Engineer: How does a helical binder grip a surface where exposed hydrophobic side chains lie among charged ones that prefer water? The target is an ArnR1-like winged helix-turn-helix domain-containing protein from Methanosarcinaceae.

Target sequence: MMEEIDEIDLFLDSQVKTEKELMQEKCEKTYNAASSQTRRNIMRTVCFLGKRKVELLKETGLDEAALKFHTEILISADFLFQDEKGVYRLTELGLKVLPKL

Starting minibinder, 83 residues: PTLEELERRTEELIPEAQRKLAEEIRRVGGPPSPRKIILRNILGQLFEMLAYLRRMIREGEYTEYDVRQINIFLNVLRDDVNN

The predicted pose of the binder on its target:
Amino acid sequence: MMEEIDEIDLFLDSQVKTEKELMQEKCEKTYNAASSQTRRNIMRTVCFLGKRKVELLKETGLDEAALKFHTEILISADFLFQDEKGVYRLTELGLKVLPKL
Amino acid sequence: PTLEELERRTEELIPEAQRKLAEEIRRVGGPPSPRKIILRNILGQLFEMLAYLRRMIREGEYTEYDVRQINIFLNVLRDDVNN
Repeated sequence: MMEEIDEIDLFLDSQVKTEKELMQEKCEKTYNAASSQTRRNIMRTVCFLGKRKVELLKETGLDEAALKFHTEILISADFLFQDEKGVYRLTELGLKVLPKL
Repeated sequence: PTLEELERRTEELIPEAQRKLAEEIRRVGGPPSPRKIILRNILGQLFEMLAYLRRMIREGEYTEYDVRQINIFLNVLRDDVNN
């Protein structure tokens, strides 16, 4: 006959560790995305304004491959998105982080 | 919110941010601190936002998405001023 009290404790421990692990992963992704001066500059350039690809290339001085590489990292970190017209914009999370960069 | 409401909120937050920066300077003095740097950044962004809002009101060229983004960012800046 197995003791059921340990199953409840194990479930609670599992829940706590999962939440901690998710928070750590989110912090690391946030840190990695913002660790690049180039990516911080992209975010400052977009800011609260929308920027088309052409505008971003001109204002950042990046070539297309570099812009693609960095914007994909920012999108993956949920700092940046493109709206239905292809305009780059910061997410609410990106706007939240921006003043601290 | 309307552009005029956003403009008013921006105008009102600037002196609040200036007071918070003055308080921080009194607390820590002249050396750089993260809080002073953040508040100076916020002030720069508020002045830039105010200029943009005034242009939008004067010229009428803007999208509903622009208004939404400014509203979100203004709320972020207000919360950061108060932290």

Analyst: Binder helices 2 and 3 cover the target's loop residues C47, F48 and L49 and its helical L95, L98 and P99, with R89, E92, K96 and K100 nearby. However believable, all structures and binding effects here are computed rather than measured.

Engineer: Take each variant against the incumbent, the best design so far. What does I72→N do on helix 3?

Analyst: It is predicted to impair binding. Isoleucine rests against target E92 and L95, whereas asparagine finds no lasting partner, probably being too polar for L95. Binder Y65 also loses target F81, and binder Q69 its hydrogen bond to the target's L90 backbone.

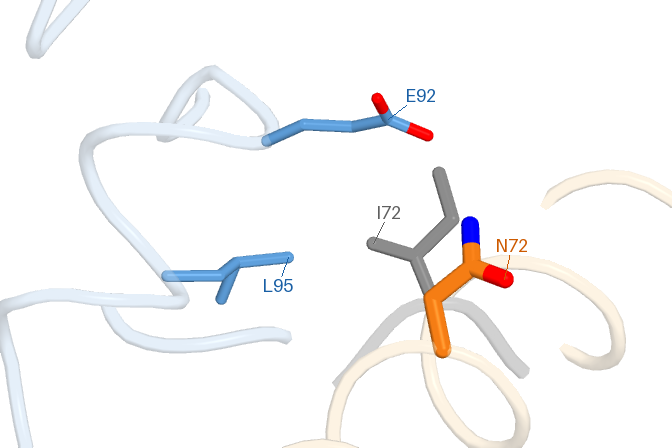
I72→N beside target E92 and L95, with the old side chain gray, the new one orange and target residues blue. Here and below, any dashes link polar atoms that lie close in one sampled model; the text goes by what most predictions agree on, which may be fewer bonds.

Engineer: And Q69→R/L77→F, on the same helix?

Analyst: The pair is expected to reduce affinity sharply. In the incumbent, Q69 bonds to target L90 and L77 meets target P99, but the variant cannot be placed reliably. Either larger side chain might crowd the interface.

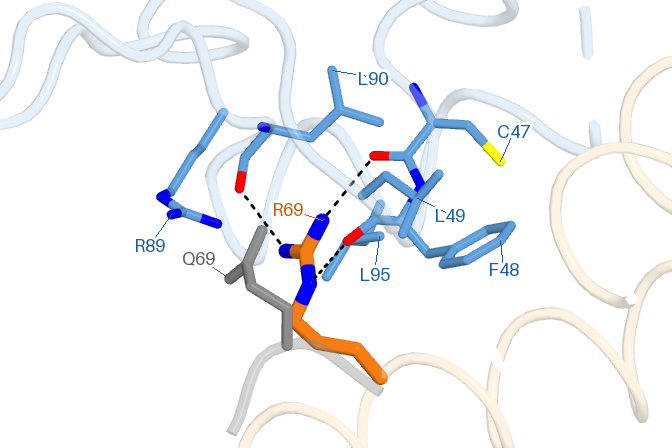
Q69→R with target C47, F48, L49, R89, L90 and L95.

Engineer: What about F73→L, also on helix 3?

Analyst: That is predicted to be harmful. Phenylalanine spans target C47, F48, L95, L98 and P99; leucine reaches only F48 and L98, and binder Y65 loses target F81. Leucine seems too small to cover this hydrophobic patch.

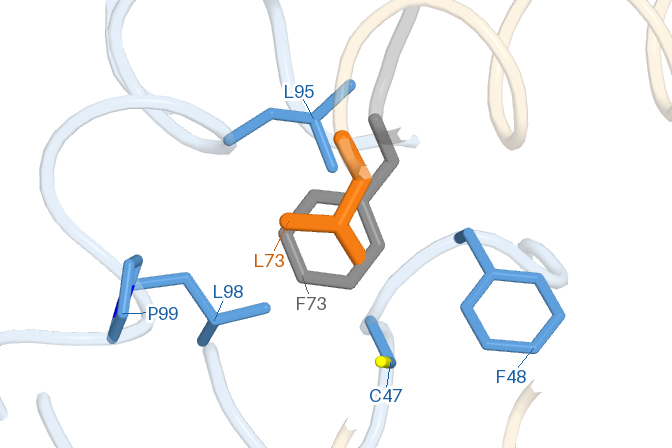
F73→L among target C47, F48, L95, L98 and P99.

Engineer: On helix 2, how does M49→Y fare?

Analyst: It is predicted to impair binding severely. Methionine lies against target F48, while the tyrosine variant has no dependable bound arrangement. A rigid ring may not fit where a flexible chain does.

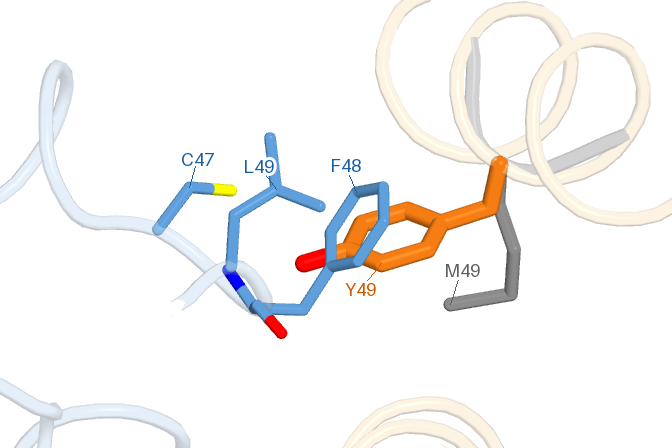
M49→Y, laid onto the earlier design's pose, near target C47, F48 and L49.

Engineer: And V76→A/L77→Y, on helix 3?

Analyst: These are expected to reduce affinity greatly. V76 normally touches target K96, and L77 target P99; the variant's placement is uncertain. Lost packing at 76 or added bulk at 77 could be responsible.

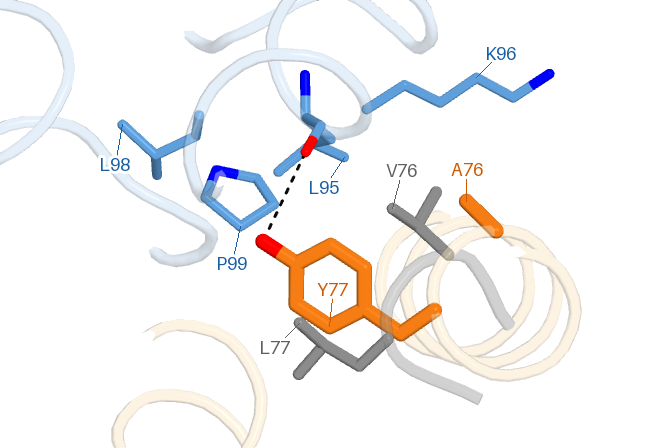
V76→A/L77→Y with target L95, K96, L98 and P99.

Engineer: What comes of I38→L, on helix 2?

Analyst: It is predicted to improve binding and becomes the incumbent. Isoleucine only grazes target P99 and K100, whereas leucine settles against them. Moving the branch farther from the backbone probably lets the same hydrophobic volume fit more closely.

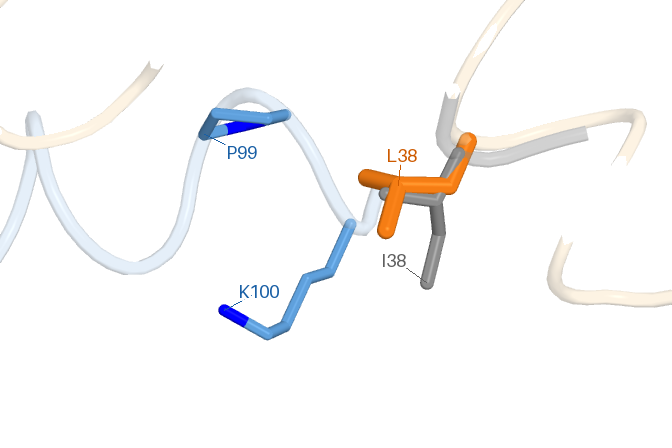
I38→L beside target P99 and K100.

Engineer: How about Y65→Q, early in helix 3?

Analyst: This substitution is expected to enhance affinity and is carried forward with L38. Both side chains lie against target R89, and binder D80 loses its salt bridge to target K100, so the contacts do not explain the gain.

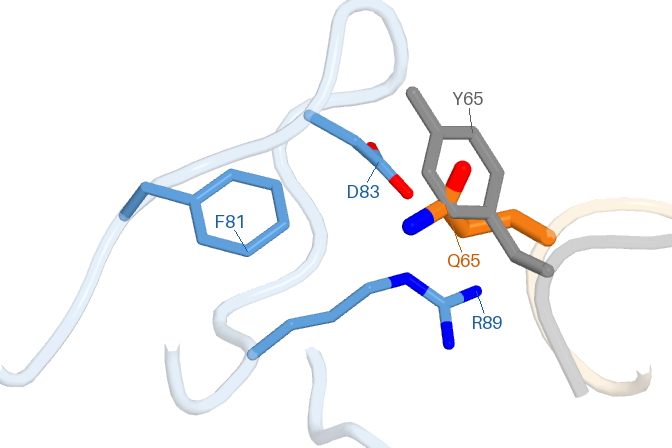
Y65→Q near target F81, D83 and R89.

Engineer: And Q45→Y/Y52→W, on helix 2?

Analyst: Together they are predicted to be helpful, and both join the incumbent. Q45 only skims target C47, F48 and L98, while tyrosine presses against C47, L98 and P99. W52 keeps target L49 but gives up F48, and binder V76 loses target L95. Better hydrophobic coverage by Y45 is a plausible cause, though neither substitution appears alone.

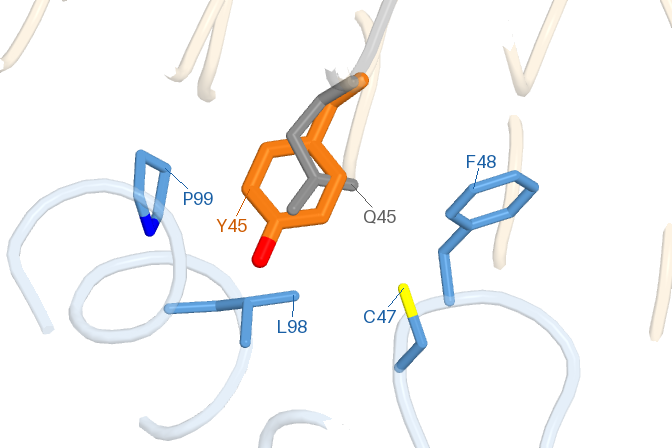
Q45→Y with target C47, F48, L98 and P99.

Engineer: What does Q69→A/V76→I do?

Analyst: It is predicted to be harmless, without displacing the incumbent. Alanine forfeits contact with target R89 and the L90 hydrogen bond, merely brushing F48 and L95. Isoleucine adds target L95 to K96. Binder N41 gains packing against target P99, while binder Q65 reaches target D83 and hydrogen-bonds to R89, so gains may offset losses.

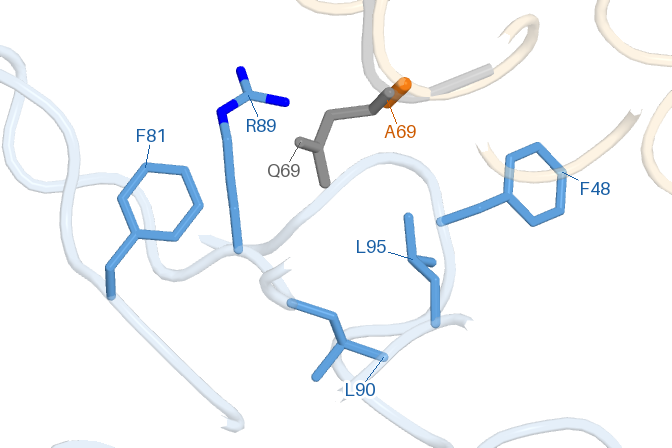
Q69→A among target F48, F81, R89, L90 and L95.

Engineer: And D66→E, on helix 3?

Analyst: Predicted binding hardly changes, so D66 stays. Aspartate forms a salt bridge with target R89; the longer glutamate instead leans on target L49, which binder M56 releases. That charge pair appears dispensable.

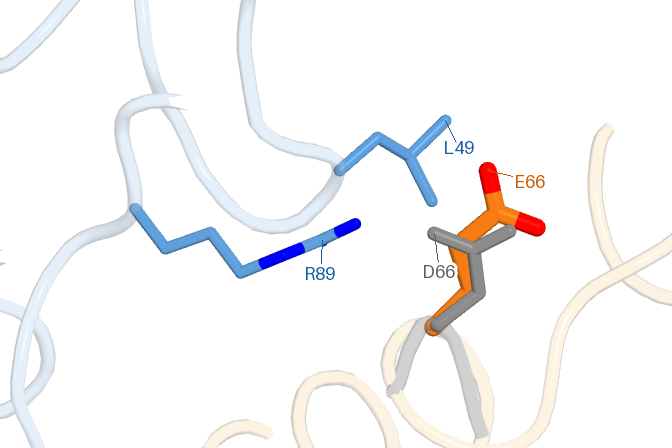
D66→E beside target L49 and R89.

Engineer: What about Q65→G?

Analyst: Affinity is expected to stay about level, and Q65 remains. Glycine scarcely reaches target R89, where glutamine rests, and binder M56 loses target L49. Perhaps the earlier gain here owes more to removing tyrosine than to adding glutamine.

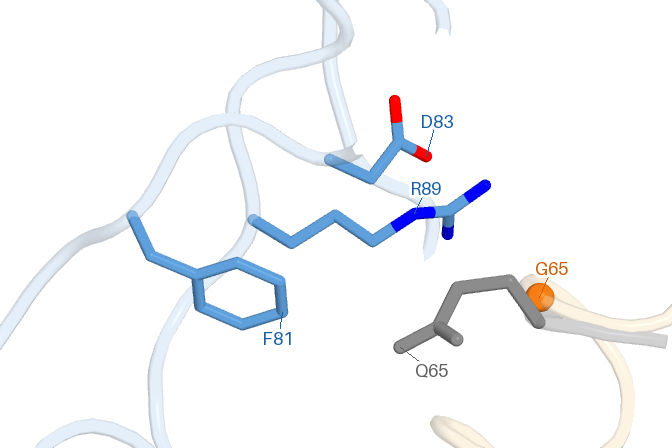
Q65→G near target F81, D83 and R89.

Engineer: How does E48→D fare, on helix 2?

Analyst: It is predicted to be neutral and is not kept. Either acid touches target F48, and binder W52 regains that ring. Shortening the side chain apparently costs little.

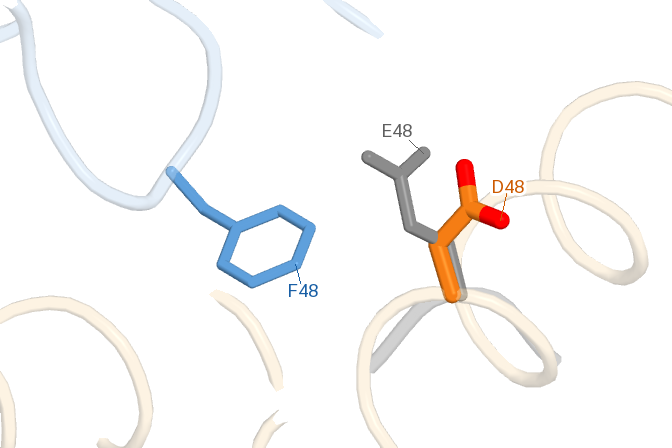
Binder E48→D beside target F48.

Engineer: And I72→Y/F73→W?

Analyst: This variant is predicted to impair binding. Y72 retains target E92 and L95. W73 keeps phenylalanine's partners, adding target C47 and a hydrogen bond to the L95 backbone. Elsewhere, binder T63 and Q69 gain hydrogen bonds to target R89, and W52 meets target F48. However, binder Y45 loses target P99, and binder M56 and I70 lose target L49. The larger rings may disturb neighbouring packing, though their effects cannot be separated.

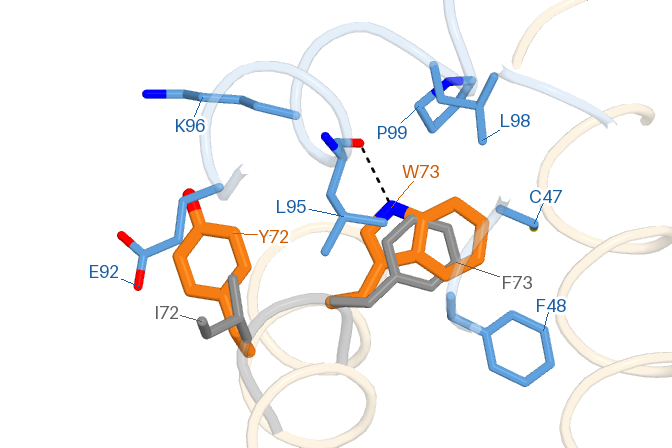
I72→Y/F73→W with target C47, F48, E92, L95, K96, L98 and P99.

Engineer: What happens with E48→I?

Analyst: It is predicted to be harmless, and the incumbent stands. Isoleucine contacts target F48 as glutamate does, while binder M56 loses target L49. Charge seems unimportant at this position.

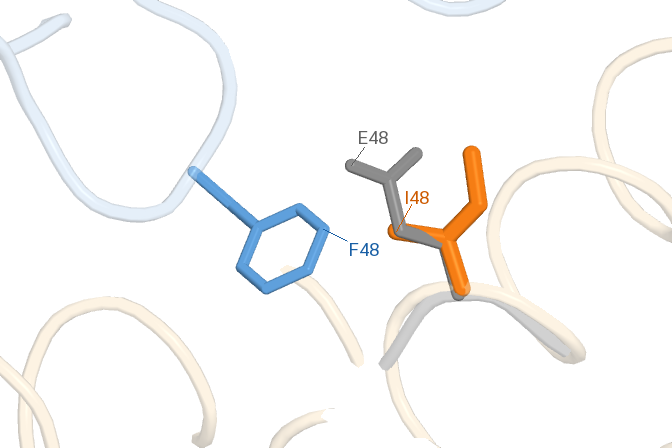
Binder E48→I beside target F48.

Engineer: And I42→V/I72→T, across both helices?

Analyst: Little change in affinity is expected, so neither is retained. Valine, like isoleucine, only grazes target P99, and threonine preserves contact with target E92 and L95. Binder N41, W52 and V76 gain packing against target P99, F48 and L95, respectively. Unlike asparagine, threonine shares isoleucine's branching and has a methyl group, which may explain the tolerance.

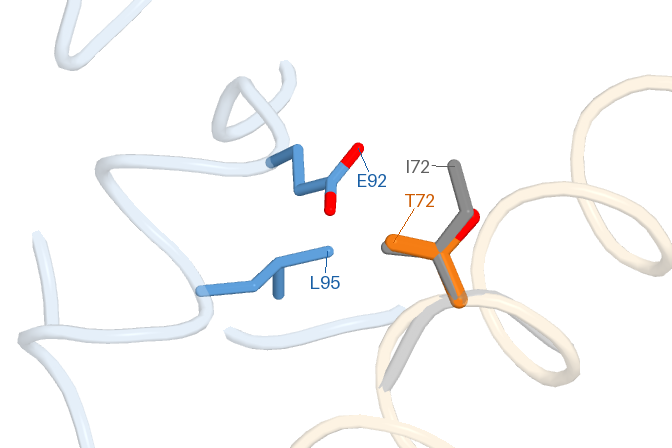
I72→T beside target E92 and L95.

Engineer: What does V76→I do alone?

Analyst: Binding is predicted to be much the same, so valine stays. Isoleucine keeps target K96 and also reaches L95, but the added contact brings no evident benefit.

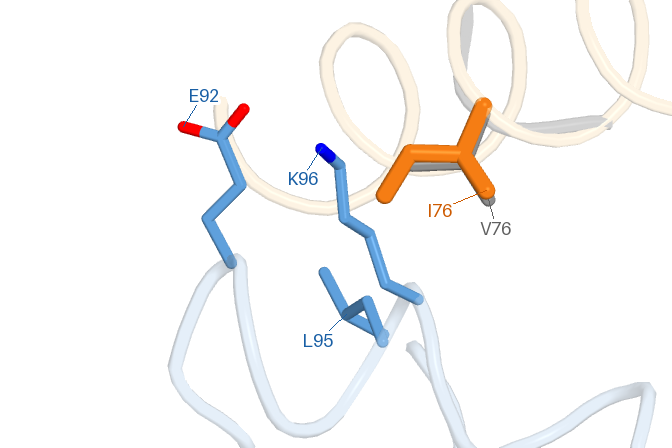
V76→I, with the old binder laid onto the new pose, near target E92, L95 and K96.

Engineer: Which design ranks highest overall?

Analyst: The one carrying I38→L/Q45→Y/Y52→W/Y65→Q. It is predicted to bind far better than the start, with a confidently modelled interface.

Its sequence: PTLEELERRTEELIPEAQRKLAEEIRRVGGPPSPRKILLRNILGYLFEMLAWLRRMIREGEYTEQDVRQINIFLNVLRDDVNN

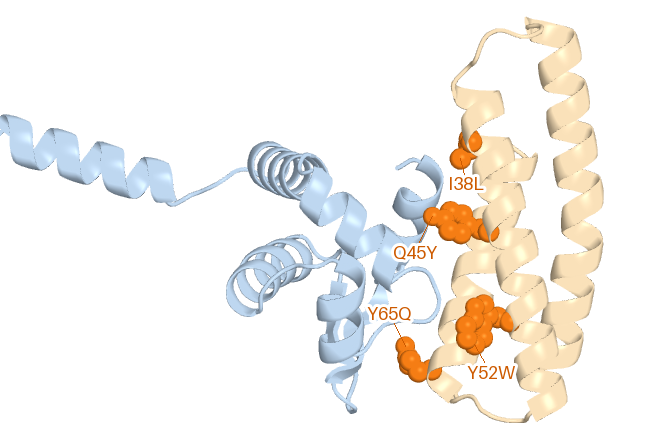
The whole final complex, with the target pale blue, the binder pale orange and side chains that differ from the start as orange spheres.

Engineer: What does this target want from a binder?

Analyst: The predictions favor closely fitted hydrophobic coverage from target F48 and L49 across to L95, L98 and P99. On the binder, that means phenylalanine at 73, flexible methionine at 49, leucine at 38, and Y45 together with W52. Position 72 suits a compact branched residue and 76 valine or isoleucine. Leucine is the safer choice at 77, though its aromatic replacements appear only in pairs.

Binder N41 and Q69 hydrogen-bond to the target backbone, although Q69 can give way to alanine alongside V76→I. Positions 48 and 66 tolerate the substitutions seen, and 65 does well with glutamine or glycine. The predictions disfavor tyrosine at 49 or 65, asparagine at 72, leucine at 73, and enlarging 72 and 73 together.